Interviewer: The target is a putative restriction endonuclease from Thermoflexibacter ruber, perhaps only one domain of it. The binder is a 65-residue minibinder.
Target sequence: MHYRDEFSVLPQLSLELSGEKIIPDISIFPLMEYNWLFDEVRLTQPPLIVIEILSPKQSIDDLTDKISIYLNSGVKSYWVVIPTFKTIHIIYGNKQTATFLSGKIKDPATGVEIDMDEIFR
Starting design: MKITVTERDFTDADGNPWVDVELVAEFERDGEPRTAVLTYPVEKNTLTARYGKKFARHALENYAR

In silico complex, binder last:
Amino acid sequence: MHYRDEFSVLPQLSLELSGEKIIPDISIFPLMEYNWLFDEVRLTQPPLIVIEILSPKQSIDDLTDKISIYLNSGVKSYWVVIPTFKTIHIIYGNKQTATFLSGKIKDPATGVEIDMDEIFR
Amino acid sequence: MKITVTERDFTDADGNPWVDVELVAEFERDGEPRTAVLTYPVEKNTLTARYGKKFARHALENYAR
Repeated sequence: MHYRDEFSVLPQLSLELSGEKIIPDISIFPLMEYNWLFDEVRLTQPPLIVIEILSPKQSIDDLTDKISIYLNSGVKSYWVVIPTFKTIHIIYGNKQTATFLSGKIKDPATGVEIDMDEIFR
Repeated sequence: MKITVTERDFTDADGNPWVDVELVAEFERDGEPRTAVLTYPVEKNTLTARYGKKFARHALENYAR
């Protein structure tokens, strides 16, 4: 018997978190079986992971100002990706920070693993 | 585990180019075969298009592990 799971990676999803309207570059939600497309469900739960990618038009302060918004709203980890330096900064818990420069890394808050060398290739 | 990526191009009402991205992971959990699917549209030639597929693949790999 086959069982199908879905995991939502939603670019540019408009969210309302603690009364703030915000559009992260990428939001990762835990899966709901087969009914993951209900917009109401996504709007009432914070993402598991939010990923923001620094663009040439932004400052680092634009991203770090969002730390409290995301973490206080229940997001487990906030990933700040800086393409020019090829770094990922994961902010989690009580504003703990883990900074990664290369190789295979693991998000301390969620256990999600990535290979930074593949991300920035 | 096996991950298959499928992309289908489309154009929105304003003429902007997009792609529907689908990632399908086939794996086993507790001795049973399982399938996990991620789908999303994304506008081409954006940072989200470039990095979104890479992050989506890694997220799916972690779920399937």
How does the starting design sit?

Designer: It lays one strand and one helix against the target. On the strand, the backbones of Thr35 and Val37 hydrogen-bond with the target's Asp5, while Leu38 covers Phe7, Ser8 and Val9. On the helix, Phe55 fills a greasy pocket that includes Ile26, Ile51, Trp79 and Ile119, and Tyr51 lies beside it against Ile53, Pro83 and Phe120. All of this, outcomes included, is a structure model's prediction; no experiment has checked it.

Interviewer: The first candidate is H58V, on the binder's helix. What happens?

Designer: Predicted binding is improved, so V58 is carried forward. His58 touches the target's Ile114, Asp115 and Ile119 and hydrogen-bonds to the backbone of Asp115. Val58 gives up that bond and makes only light contact with Val112, Glu113, Ile114 and Ile119. The likely reason is that a greasy side chain suits the isoleucines better than a polar one, though the contacts alone don't show a gain.

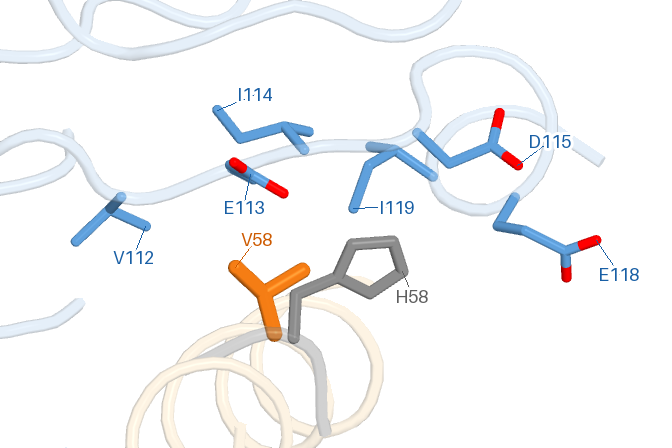
H58V, with the old side chain in gray, the new one in orange, and target residues including Ile114, Asp115 and Ile119 in blue. Throughout, dashed lines are the polar contacts of just the one model drawn; the discussion ignores those that don't recur across predictions.

Interviewer: Next is F55L, in the middle of the helix, facing the pocket.

Designer: The predicted effect is strongly negative, and Phe55 stays. It touches Ile26, Ile51, Trp79, Val81, Ile88 and Ile119. With Leu55 the model settles on no dependable placement, so there are no new contacts to read. Leucine is greasy too, so the probable problem is its smaller size and missing ring.

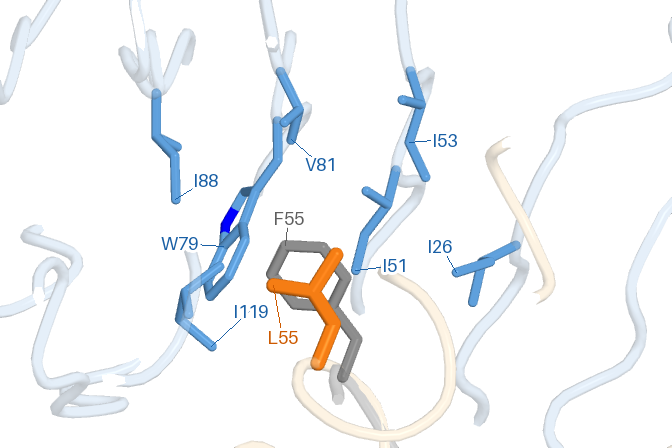
F55L beside the target's Ile26, Ile51, Trp79 and Ile119.

Interviewer: Now a pair on the helix, T48V with G52A. Does it help?

Designer: Yes, by a wide margin: the modelled interface improves, and both mutations join the running best. Thr48 touches Pro11 and hydrogen-bonds to Gln12; Val48 lies against Asp25 instead. Gly52 only grazes Ile26, whereas Ala52 rests on Pro11 and Ile26. The small methyl group plausibly fills space next to greasy neighbours, but the two changes come together, so neither can claim the gain.

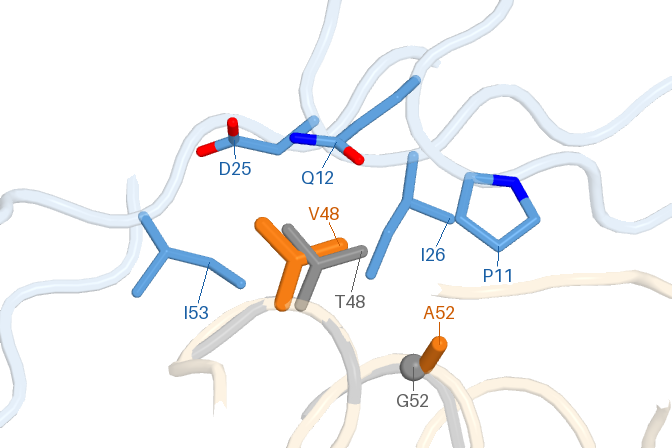
T48V and G52A near the target's Pro11, Gln12, Asp25 and Ile26.

Interviewer: Another helix pair: Y51V and L60V.

Designer: This candidate scores far below the running best and is dropped. Tyr51 spans Ile53, Pro83, Ile119 and Phe120; Val51 reaches Ile26 and Ile51 instead. Leu60 covers Phe7, and Val60 has no lasting contact with the target. Both replacements are smaller, which probably leaves greasy surface uncovered, though the pair doesn't show which loss matters more.

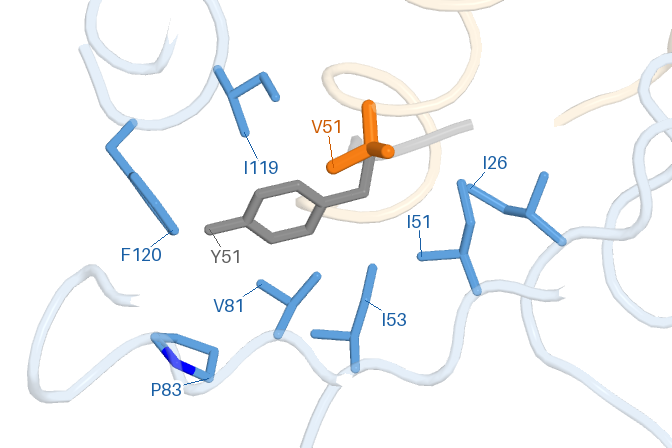
Y51V beside the target's Ile53, Pro83, Ile119 and Phe120.

Interviewer: Back to the strand for V42F, a single mutation. Val42 faces the target's Pro11.

Designer: It is predicted to weaken binding greatly, so Val42 stays. Val42 rests firmly on Pro11, but Phe42 only brushes it, and Ala52 loses its own contact with Pro11. My inference is that the larger ring doesn't fit in this spot.

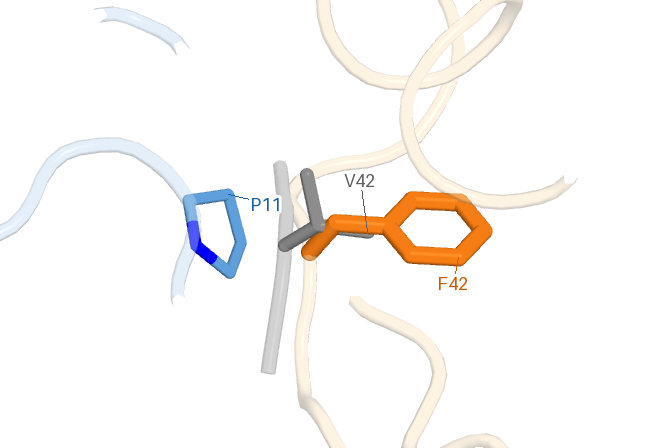
V42F at the target's Pro11.

Interviewer: L38W, on the same strand, arrives with R65E at the chain's end.

Designer: The predicted effect is positive, and both are carried forward. Leu38 touches Phe7 and Val9. Trp38 reaches Ser8, Val9, Leu10, Met32, Tyr34 and Asn35, and its side chain hydrogen-bonds to the backbone of Val9. Arg65 gives up a salt bridge with Glu113, and Glu65 has no steady partner. The binder also shifts, bringing Trp18 and the backbone of Glu43 to Gln12. Tryptophan's size probably helps it cover more surface, but the pair leaves the credit open.

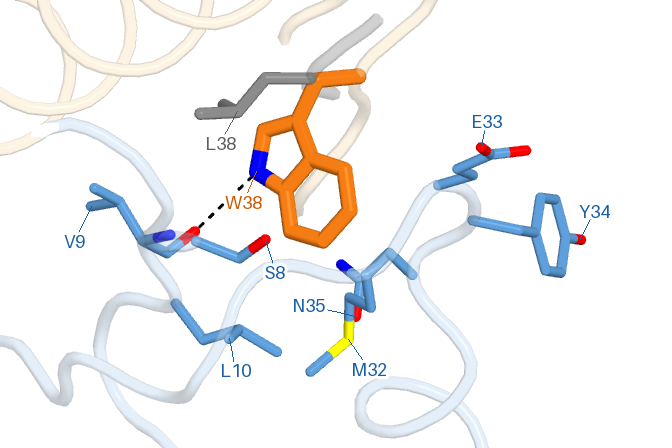
L38W among the target's Ser8, Val9, Leu10, Met32, Tyr34 and Asn35.

Interviewer: Then W38Q is tried with A52V.

Designer: Predicted binding is essentially unchanged, so the running best stands. Trp38's broad contacts disappear, yet the side chain of Gln38 hydrogen-bonds to the backbones of Phe7 and Val9. Val52 keeps Ala52's contacts with Pro11 and Ile26. Polar bonding may make up for the lost greasy contact, although a benefit from Val52 could be hidden in the result.

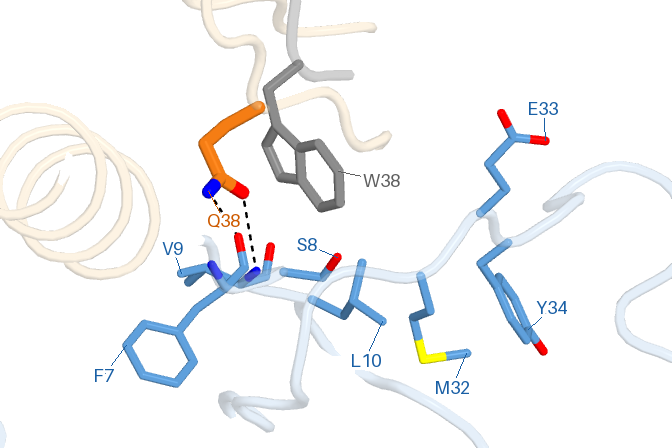
W38Q near the target's Phe7, Val9, Met32 and Tyr34.

Interviewer: And W38V with A52L, at the same two positions?

Designer: That one scores far below the running best and is rejected. Val38 touches only Pro11 and Tyr34, without the bond to Val9. Leu52 lies against Gln12, Asp25 and Ile26, the binder shifts, and Trp18 and Glu43 lose their contacts with Gln12. Valine is perhaps too small to replace tryptophan, but the larger Leu52 could equally be to blame.

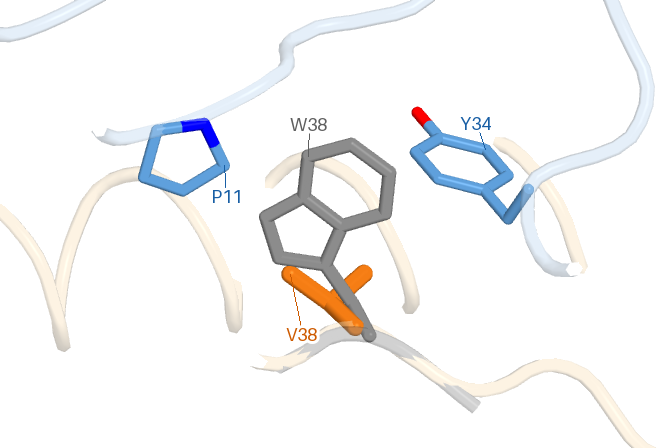
W38V near the target's Pro11 and Tyr34, with the old binder laid onto the new pose.

Interviewer: E43N is a single mutation at the end of the strand, near the target's Gln12.

Designer: The modelled interface deteriorates badly, and Glu43 is kept. Glu43 holds Gln12 through both its backbone and its side chain. With Asn43, the model finds no placement it trusts. Asparagine can also hydrogen-bond, so its shorter reach or missing charge may be what counts.

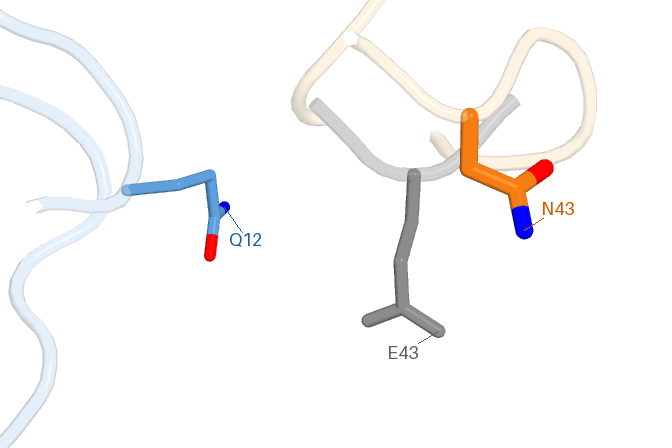
E43N at the target's Gln12.

Interviewer: Two small helix residues change next: A56S and A59V.

Designer: Predicted binding is much reduced, and both alanines stay. Ser56 touches Val9 more weakly than Ala56 does. Val59 keeps Phe7 and adds Val9, but the binder shifts and Trp38 loses Met32 and Tyr34. Added bulk at position 59 may push the helix out of place, though the serine could also contribute.

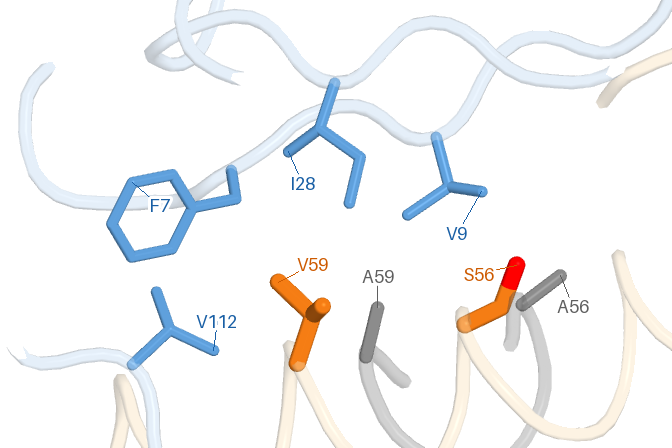
A59V and A56S near the target's Phe7 and Val9.

Interviewer: Y51W comes with A59G. One ring replaces another, and one small residue replaces another.

Designer: It is predicted to weaken binding by a large margin, so neither is kept. Trp51 holds Ile53 and Phe120 but loses Pro83 and Ile119. Gly59 loses Phe7 and only skims Glu113 and Ile114. The pose shifts, and Trp38 loses its bond to Val9. An aromatic ring alone seems not to be enough at position 51, unless the glycine does the damage.

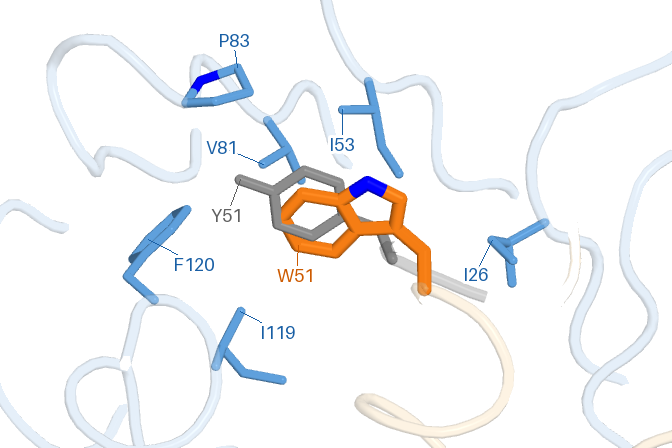
Y51W beside the target's Ile53, Pro83, Ile119 and Phe120.

Interviewer: What about W18H, on a neighbouring strand, with A59H?

Designer: The predicted effect is strongly negative, and the running best is unchanged. Trp18 rests on Gln12; His18 finds no lasting partner. His59 touches Phe7, Val9 and Ile28, but the pose shifts and Trp38 loses Met32 and Asn35. Histidine's bulk at position 59 is a plausible cause, but the pair can't separate it from the loss of Trp18.

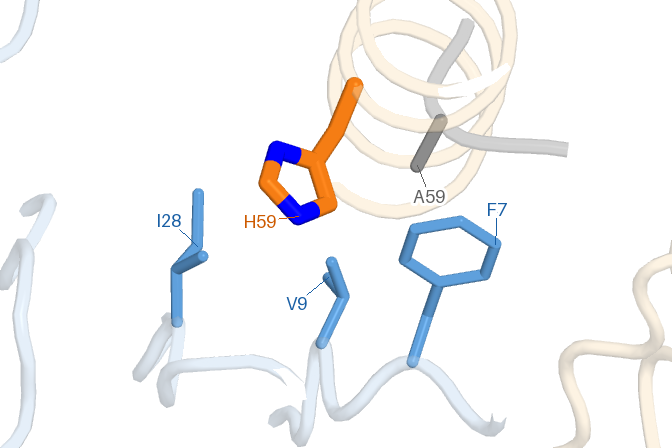
A59H near the target's Phe7, Val9 and Ile28.

Interviewer: Y51H with A59S returns to two familiar positions.

Designer: This candidate falls far below the running best and goes no further. The model gives no reliable position for either new side chain, so the contacts explain nothing. Histidine is smaller and more polar than tyrosine, which may suit the greasy surroundings poorly, but the serine can't be ruled out.

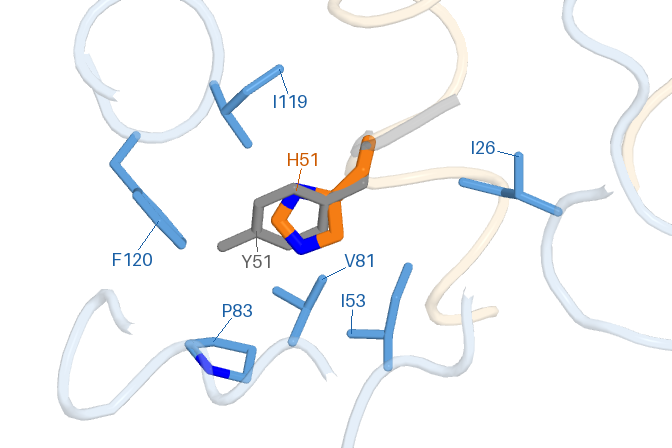
Y51H near the target's Ile53, Pro83, Ile119 and Phe120, laid onto the earlier design's pose.

Interviewer: F55Y and N62Y put two tyrosines on the helix.

Designer: Predicted binding drops sharply, and both are discarded. Phe55 now touches Val9, Ile26, Ile51, Trp79, Ile114 and Ile119, while Asn62 lies against Asp5. Neither tyrosine gets a trustworthy placement. Tyr55 would bring a polar hydroxyl into a greasy pocket, a likely cost, but N62Y may share the blame.

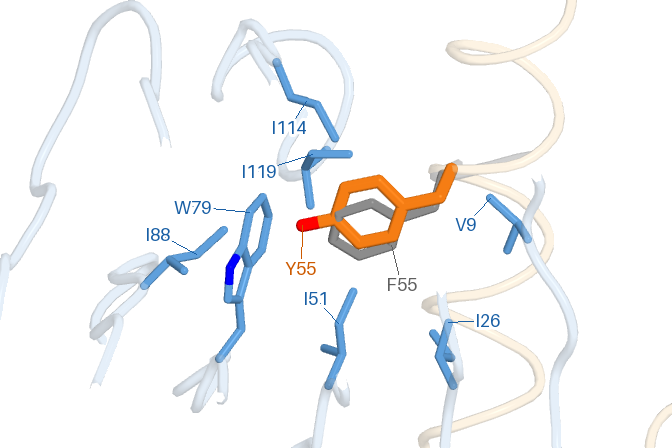
F55Y at the target's Val9, Ile26, Ile51 and Trp79, laid onto the earlier design's pose.

Interviewer: Y51K tests position 51 by itself.

Designer: The modelled interface deteriorates severely, and Tyr51 stays. No dependable pose emerges for Lys51. Here one mutation carries the whole effect: a charged, ringless chain probably can't replace tyrosine among Ile53, Pro83, Ile119 and Phe120.

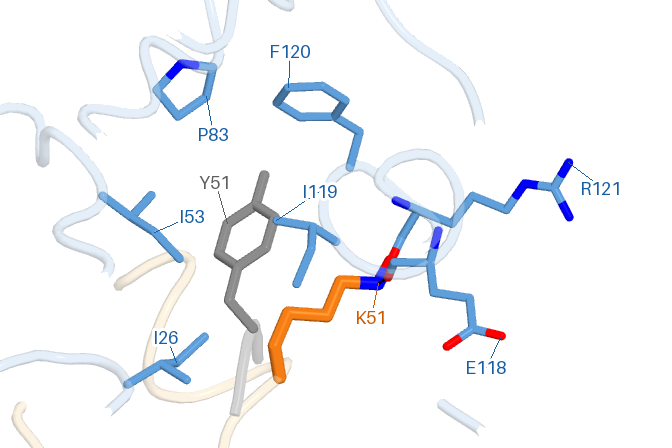
Y51K near the target's Ile53, Pro83, Ile119 and Phe120.

Interviewer: And V48H with V58I, at two positions that have already changed?

Designer: It scores far below the running best, so both valines remain. Val48 touches Gln12 and Asp25, and Val58 touches Ile114 and Glu118. The model can't place either replacement with confidence. Isoleucine is close to valine in character, so I'd suspect the histidine first, but that is untested.

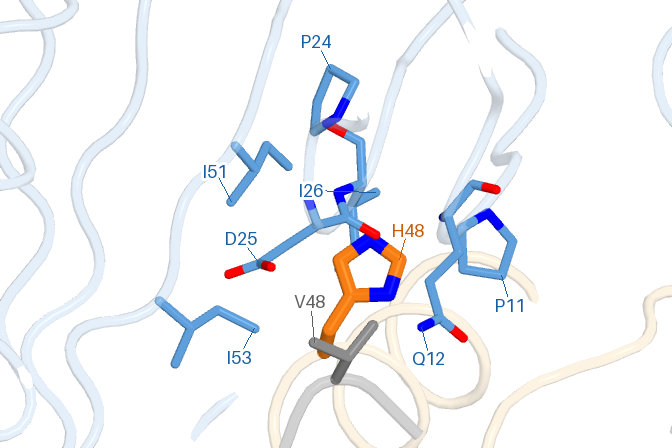
V48H near the target's Gln12, Asp25 and Ile26, laid onto the earlier design's pose.

Interviewer: So which design finishes as the best?

Designer: The one carrying H58V, T48V, G52A, L38W and R65E. It is predicted to bind far better than the start, with a confidently modelled interface.
Final design: MKITVTERDFTDADGNPWVDVELVAEFERDGEPRTAVWTYPVEKNTLVARYAKKFARVALENYAE

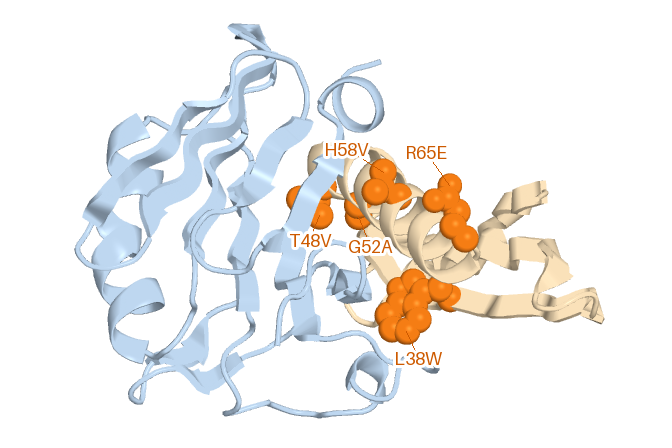
The whole final complex, with the target in pale blue, the binder in pale orange, and the side chains that differ from the start as orange spheres.

Interviewer: What does this target want from a binder?

Designer: The predictions favor a greasy helix face with a large aromatic at its centre. Phe55 is the clearest case: leucine alone fails there, and tyrosine fails in a pair. Position 51 favors tyrosine. Lysine alone fails, and valine, tryptophan and histidine all fail in pairs.

Around those rings, small residues do best. Ala59 is worth keeping, since valine, glycine, histidine and serine all appear in losing pairs, though none is tested alone. At position 52, alanine arrives with a gain, valine looks tolerable and leucine is suspect. Valine is favored at position 58 over histidine, and at 48 it comes with a gain shared with Ala52.

On the strand, position 38 accepts tryptophan, or perhaps glutamine bonding to the target's backbone; valine looks poor. Val42 should stay compact against Pro11, and Glu43 should keep its hold on Gln12.

The things to avoid are charge at position 51, a shrunken ring at 55 and extra bulk at 42. Contacts alone are a weak guide, too: H58V loses a hydrogen bond and still comes out ahead in the predictions.